# A minibinder along the strand edge of a DUF4230 protein

The surface covered by this binder is built around a long β-strand of a DUF4230 domain-containing protein from unclassified Alphaproteobacteria. Neighboring strands extend the site on one side, and helical segments border it on the other.

Target sequence: MGVTLATGDRLNKLLRPGPDAATVADASLKALRKQARLTVLSARFTAVITSTQTRIGLFTGSKTLIVPGNVRYELDWNKVAADDVVWNPATRTLNVAVPAPELAGPEVDLAAARELRAGSLLFALTDAESQLDDANRREVNDALLNQARAPALTEMARQAEIEAIQRTFLLPLTAAGFADARVVVQIKA

Starting design, a 65-residue minibinder: SPFDEEETDRQIDRAMEAIEAKGPNTRSLHIIPGSNNLTPDDQRQFDEYVVRRVAERIAEMEARR

Computed backbone of the complex, before any changes:
């Protein structure tokens, strides 16, 4: 019966000058969960609301409200569990599984809004608040969110999330001496 | 340009064509897709561009009627 020297693993820990990569990644995740949410993409949209009129065979003109707004795509760090962040020492790879970005907003920008009247006269939108009733505001909000679900924007937001997570974990890994680490991100369904 | 003007123009043209096709005594809502992660200055440029181009298209529509 051979005697196995059980000091090898303990000696390796004594020879390491700092924390291992798994410890760095875990500490990073804990810090990120305290921040809660990260905006990975902000998209600017413009709502155009037009009324046209004809009076007794004559076109009397149009009234158009031009209302810009933003929609945000956010990562909720509280939906990332410790089991979602896993270091593989054999491949020197951190595997990170995260939810898809969530839509937030919309945020209508009334200060940037304009009203166009007949003859393309532009007005500052001091009147827009009086002209946007609750039903119109809901319709604009719903339309903005619907456009934010477009496949091209959703894909852009997912790519922005992947890149943000890669930067987020690679920086502390590099600082701790793991400059050759890879961060691989998977977006959960 | 900090945003894709050709695509923005295409989206504005599409919206204006739909508005004109509906005819008189109508109301419509259209969303012009924008650009992403704009700086505040670029955002202002985008907003001003959309306002200017929409105003031009409305004026053209009114001149045809």

The binder pairs its own strand with the target's, backbone to backbone, from target Arg44 to Thr52. Its second helix lies across the adjoining sheet, over target Val48, Ile66 and Leu116. All structures and rankings here come from computation, and no affinity has been measured. Each design adds one binder mutation to the running best, initially the starting design.

## 1. Isoleucine 31 to valine

Changing isoleucine 31 to valine is predicted to strengthen binding. This strand residue points into a largely nonpolar patch formed by target Phe45, Ala47, Ala143, Leu144 and Gln147. Valine keeps all these partners except Ala47. It remains β-branched and hydrophobic, and its smaller size may fit more comfortably. This design becomes the running best.

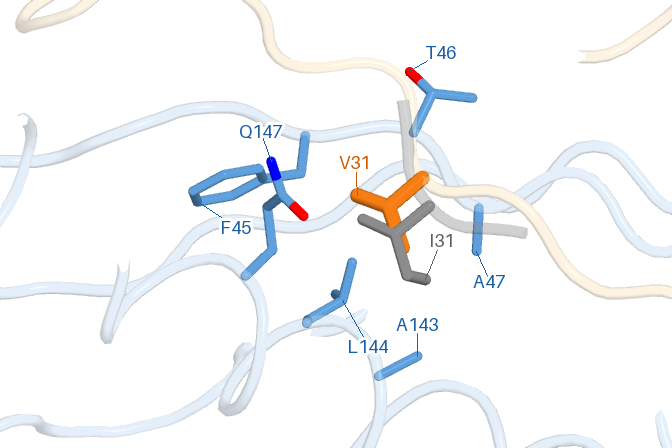
Isoleucine 31 to valine beside target Phe45, Ala143, Leu144 and Gln147, with the old side chain gray, the new one orange and target residues blue. In every panel, a dashed line is a polar contact in that particular model; the discussion ignores those that don't recur across predictions.

## 2. Proline 24 to tyrosine

With proline 24 changed to tyrosine, the design is far inferior by the score. The proline, in the loop before the binder's strand, only grazes target Thr52, Gln53 and Thr54. The mutant cannot be placed reliably on the target, so its contacts are unknown. Proline's rigid ring may help shape the loop, and it stays.

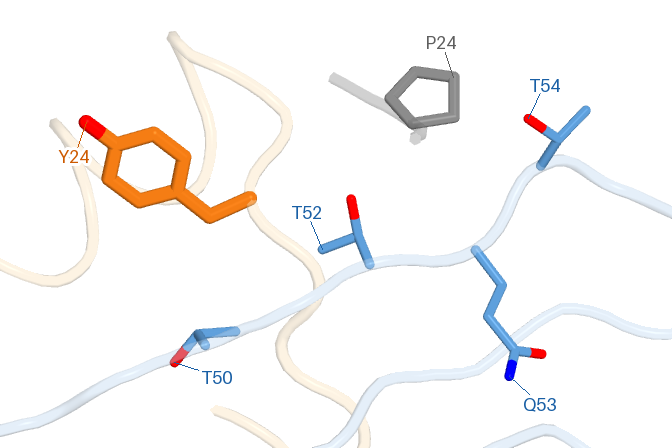
Proline 24 to tyrosine near target Thr52, Gln53 and Thr54, with the variant overlaid on the earlier pose.

## 3. Threonine 26 to serine

Mutating threonine 26 to serine leaves the ranking essentially unchanged. At the start of the binder's strand, both residues hydrogen-bond to target Thr52 through backbone and side chain. The hydroxyl survives, and the methyl group appears dispensable. The running best keeps threonine.

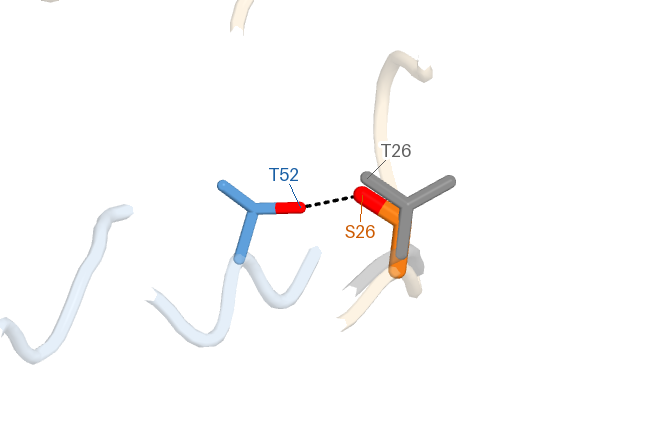
Threonine 26 to serine beside target Thr52.

## 4. Arginine 27 to leucine

The arginine 27 to leucine mutant underperforms in silico. From the binder's strand, arginine lies against target Ile49, hydrogen-bonds to Asn136 and forms a salt bridge with Glu139. Leucine, shorter and uncharged, merely brushes the target strand. Losing the polar links to the helix probably explains the decline, and arginine is retained.

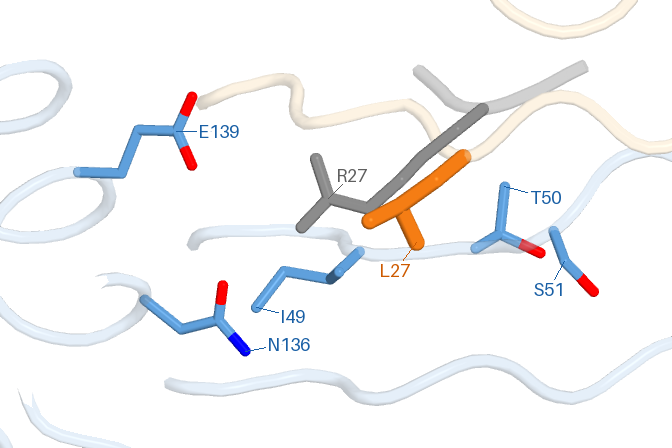
Arginine 27 to leucine with target Ile49, Asn136 and Glu139.

## 5. Asparagine 36 to valine

The calculation is indifferent to changing asparagine 36 to valine. In the loop after the binder's strand, asparagine rests on target Leu41, while valine also reaches Ala43 and Met156. Hydrogen bonds to target Thr52 and Ser62 disappear elsewhere, possibly offsetting the added nonpolar contact. The mutation is set aside.

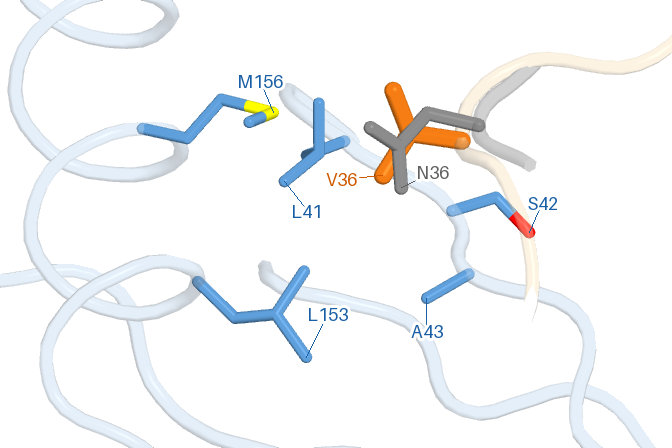
Asparagine 36 to valine near target Leu41, Ala43 and Met156.

## 6. Histidine 30 to leucine

Replacing histidine 30 with leucine gives a comparable ranking. Both residues pair with target Val48 through the backbone, an interaction that needs no particular side chain. The running best is unchanged.

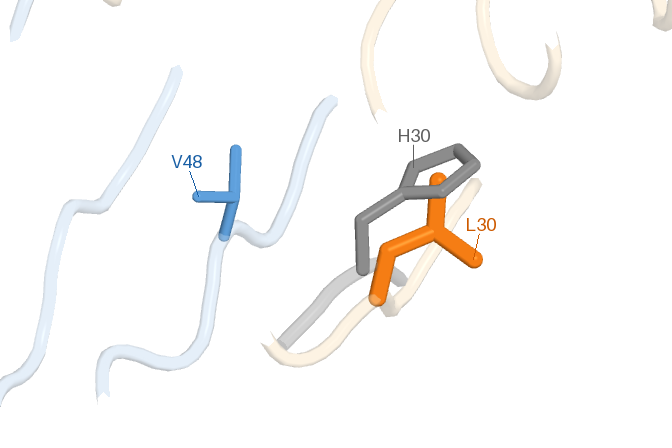
Histidine 30 to leucine opposite target Val48.

## 7. Valine 31 to glutamine

Mutation of valine 31 to glutamine is disfavored by the calculation. The contacts with target Phe45, Ala143, Leu144 and Gln147 give way to a glancing touch on Thr46, and binder Arg27 loses its salt bridge to target Glu139. A long, polar side chain seems ill suited to a patch that accepts isoleucine and prefers valine. Valine stays.

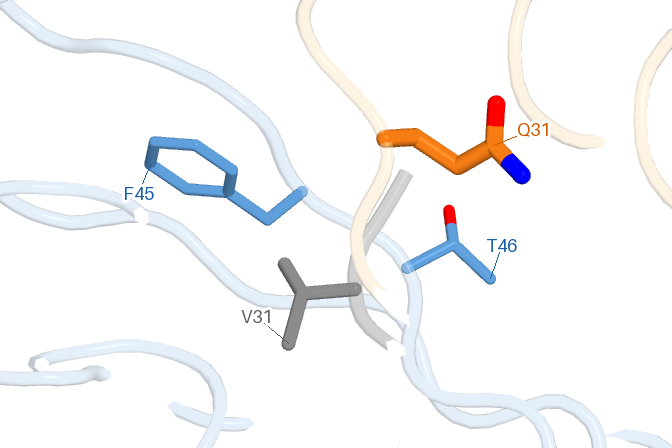
Valine 31 to glutamine near target Phe45 and Thr46, with the old binder overlaid on the new pose.

## 8. Glutamate 62 to histidine

Changing glutamate 62 to histidine makes little difference to the score. Near the end of the binder's second helix, glutamate contacts target Gly61 and Ala118 and hydrogen-bonds to target Ser62. Histidine does the same and adds Gly119, suggesting that negative charge is unnecessary here. Glutamate is kept.

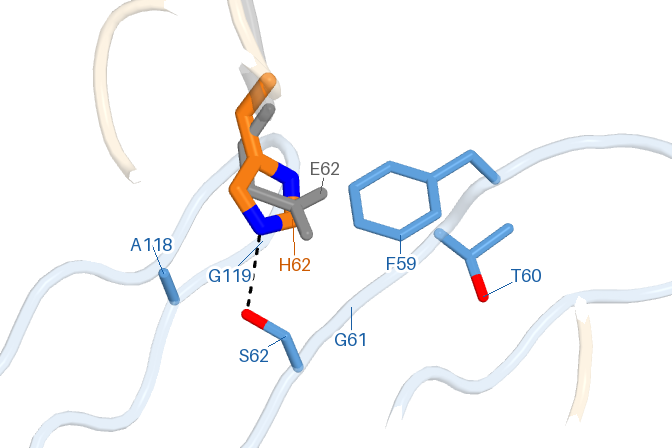
Glutamate 62 to histidine among target Gly61, Ser62, Ala118 and Gly119.

## 9. Phenylalanine 46 to arginine

The phenylalanine 46 to arginine design ranks about level with the running best. The ring, on the second helix, lies against target Arg44. The new arginine makes only marginal contact with target Arg44 and Thr46, and binder Gly34 loses its backbone pairing. The contacts do not explain why this costs so little. The mutation is not adopted.

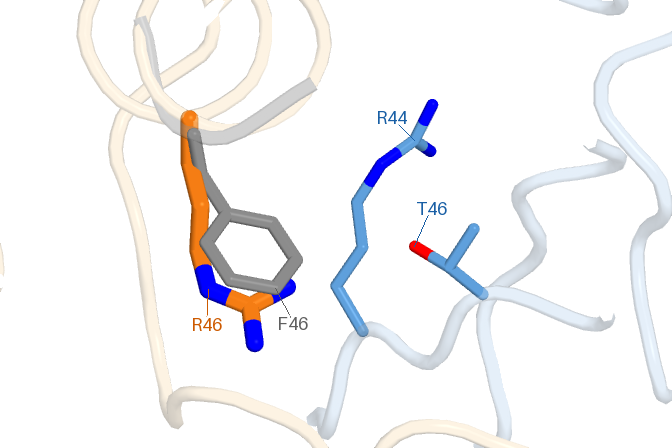
Phenylalanine 46 to arginine beside target Arg44 and Thr46.

## 10. Asparagine 25 to proline

Substituting asparagine 25 with proline is predicted to weaken binding. This loop asparagine pairs with the backbone of target Thr52 and hydrogen-bonds to Thr54. Proline scarcely reaches Thr52, and binder Gly23 and Thr26 also lose hydrogen bonds to it. With no amide hydrogen and a constrained backbone, proline may distort the entry to the strand. Asparagine remains.

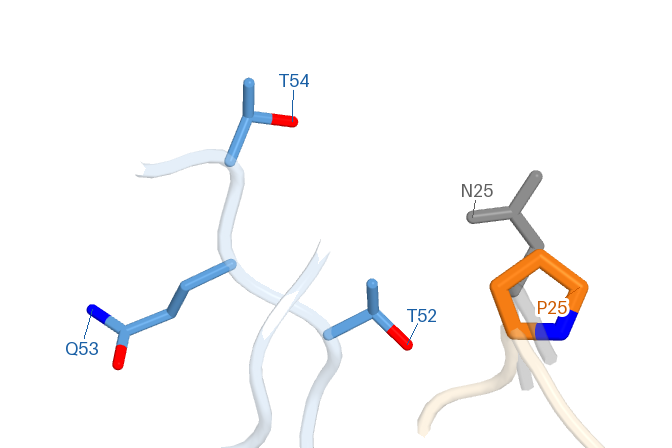
Asparagine 25 to proline near target Thr52, Gln53 and Thr54.

## 11. Asparagine 25 to glycine

Changing asparagine 25 to glycine has no appreciable effect on the ranking. Glycine also gives up the bonds to target Thr52 and Thr54, but its neighbors keep theirs, and binder Pro24 gains contact with target Gln53. Proline's penalty therefore probably reflects disturbance of the loop more than loss of asparagine's own contacts. The running best stands.

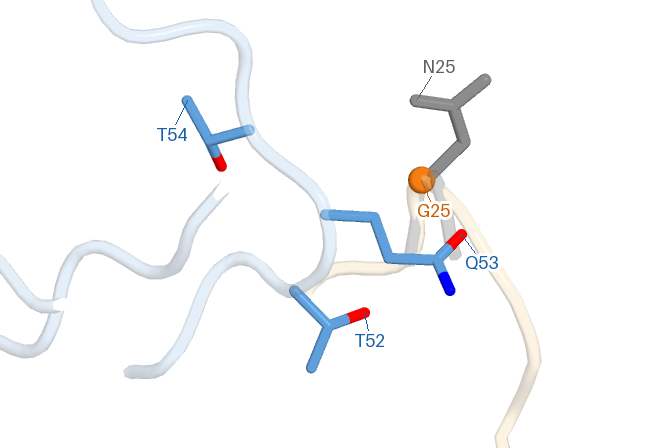
Asparagine 25 to glycine near target Thr52, Gln53 and Thr54.

## 12. Proline 33 to glutamine

The proline 33 to glutamine design outperforms the running best in silico. Proline, late in the binder's strand, only skims target Arg44, Phe45 and Gln147. Glutamine extends against Phe45 and Leu153 and hydrogen-bonds to Gln147. Its methylene groups and terminal amide plausibly suit this mixed surface, and removing proline may also relax the strand. The new running best carries Val31 and Gln33.

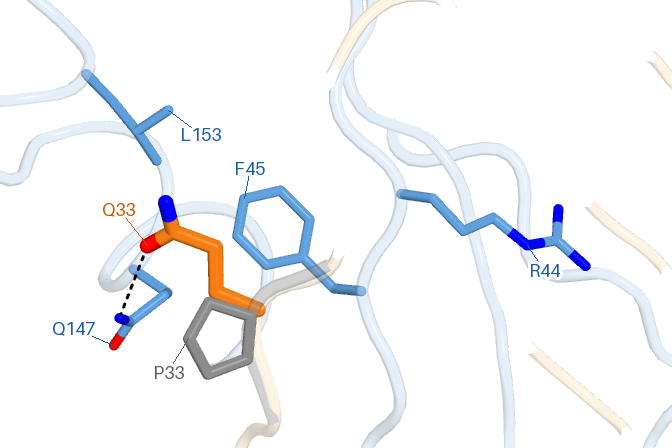
Proline 33 to glutamine with target Phe45, Gln147 and Leu153.

## 13. Glutamate 62 to serine

Shortening glutamate 62 to serine yields a similar score. The hydrogen bond to target Ser62 is lost, leaving only faint contact with target Ala118 and Gly119. Together with the histidine result, this suggests that the position contributes little. Glutamate is carried forward.

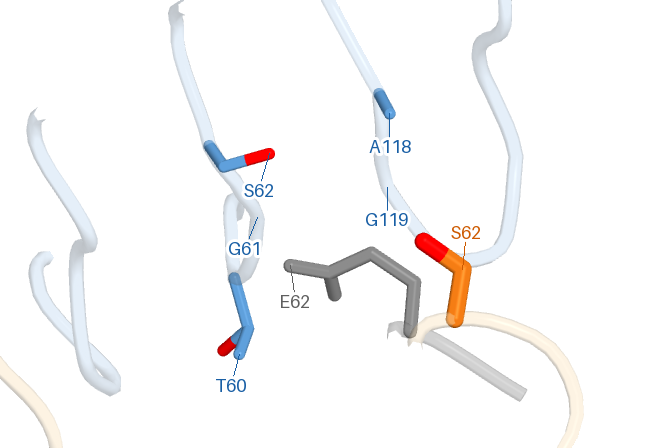
Glutamate 62 to serine near target Ser62, Ala118 and Gly119.

## 14. Isoleucine 19 to asparagine

With isoleucine 19 mutated to asparagine, the design ranks lower. Both residues reach from the binder's first helix to target Thr50, so the direct contact offers no explanation. The second helix rearranges its contacts, with binder Val51 leaving target Leu125 and binder Val54 trading target Val48 for Leu116. Isoleucine may help hold the binder's own fold together, and it is retained.

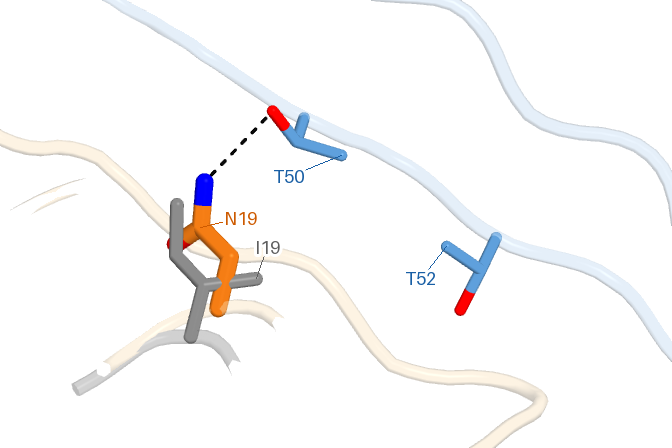
Isoleucine 19 to asparagine near target Thr50 and Thr52.

## 15. Asparagine 25 to aspartate

Changing asparagine 25 to aspartate is neutral by the score. Aspartate preserves the bonds to target Thr52 and adds hydrogen bonds to Thr54, which asparagine only rests against in the current running best. As with glycine, the ranking seems insensitive to contact with Thr54. Asparagine stays.

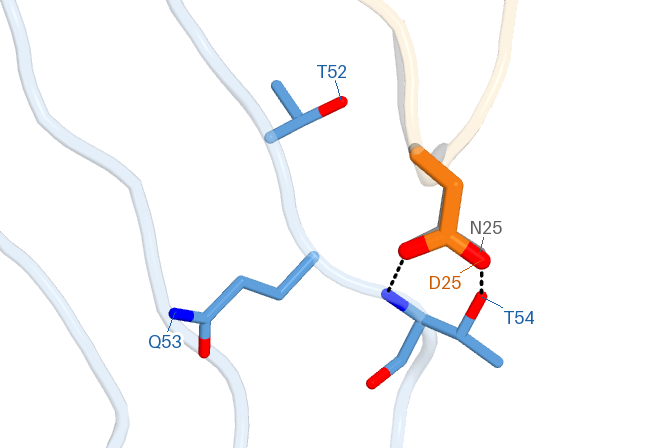
Asparagine 25 to aspartate beside target Thr52 and Thr54.

## 16. Glycine 34 to tyrosine

Mutating glycine 34 to tyrosine is strongly disfavored by the calculation. This strand position still pairs with the backbone of target Arg44, but the following loop loosens: binder Asn36 leaves target Leu41, and binder Asn37 no longer pairs with target Ser42. Glycine's small size or conformational freedom may let the chain follow the target here. It is kept.

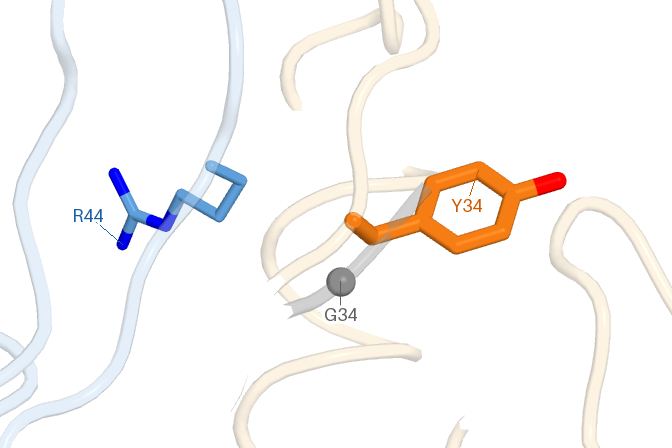
Glycine 34 to tyrosine opposite target Arg44.

## 17. Arginine 65 to glutamine

The arginine 65 to glutamine design scores much like the running best. At the binder's C-terminus, arginine grazes target Arg55, and glutamine grazes target Thr60. Neither engages firmly, which probably explains why the charge matters little. The mutation is dropped.

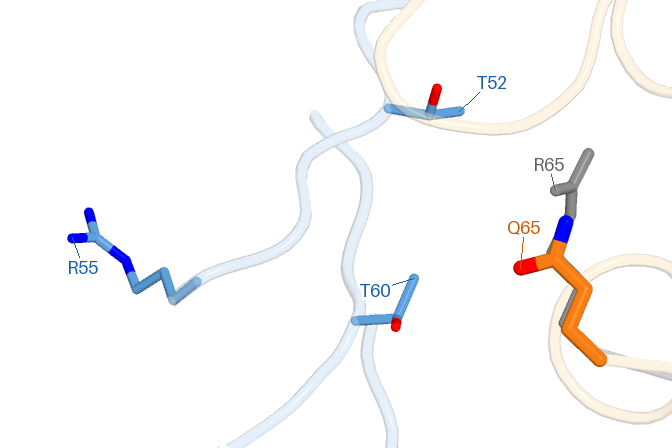
Arginine 65 to glutamine near target Arg55 and Thr60.

## 18. Glutamine 43 to glutamate

Converting glutamine 43 to glutamate leaves predicted binding about the same. On the second helix, both residues contact target Arg44 and hydrogen-bond to Asn70, and glutamate adds a salt bridge to Arg44. Binder Asp47 already pairs with that arginine, and target Asp109 is nearby, which may limit the value of more negative charge. Glutamine is retained.

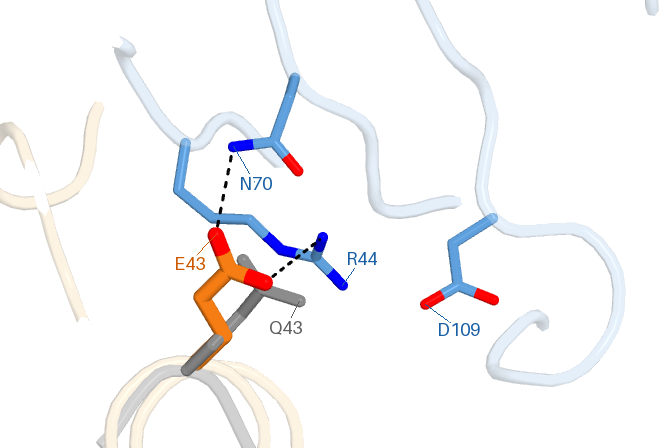
Glutamine 43 to glutamate with target Arg44, Asn70 and Asp109.

## The resulting design

The best design overall is design 12, which combines isoleucine 31 to valine with proline 33 to glutamine. It ranks far higher than the starting design, and its interface is modelled with confidence.

Final sequence: SPFDEEETDRQIDRAMEAIEAKGPNTRSLHVIQGSNNLTPDDQRQFDEYVVRRVAERIAEMEARR

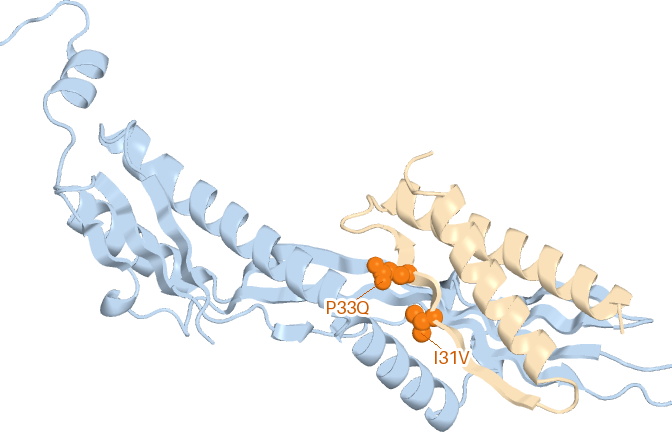
The final complex, with the target pale blue, the binder pale orange and the side chains that differ from the start as orange spheres.

## What this target wants from a binder

The predictions favor a strand that pairs with the target's backbone from Arg44 to Thr52 and presents suitable side chains to the neighboring helical surface. Binder position 27 is best served by arginine, which reaches target Asn136 and Glu139. Position 31 favors a compact hydrophobic residue, valine above isoleucine, against target Phe45, Ala143 and Leu144. At position 33, glutamine combines contact with target Phe45 and Leu153 with a hydrogen bond to Gln147. Binder Leu29 and the second helix's Asp47, Val50, Val51 and Val54 also line the modelled interface, but are untested.

The calculations also favor keeping binder Ile19, Pro24 and Gly34, probably for the shape they give the binder. Mutations to avoid are tyrosine at 24 or 34, proline at 25, leucine at 27, and polar amides at 19 or 31. The substitutions tried at binder positions 26, 30, 36, 43, 46, 62 and 65 are tolerated without gain, even when they add a contact or salt bridge. The predicted gains lie where the binder's strand meets target Phe45 and Gln147.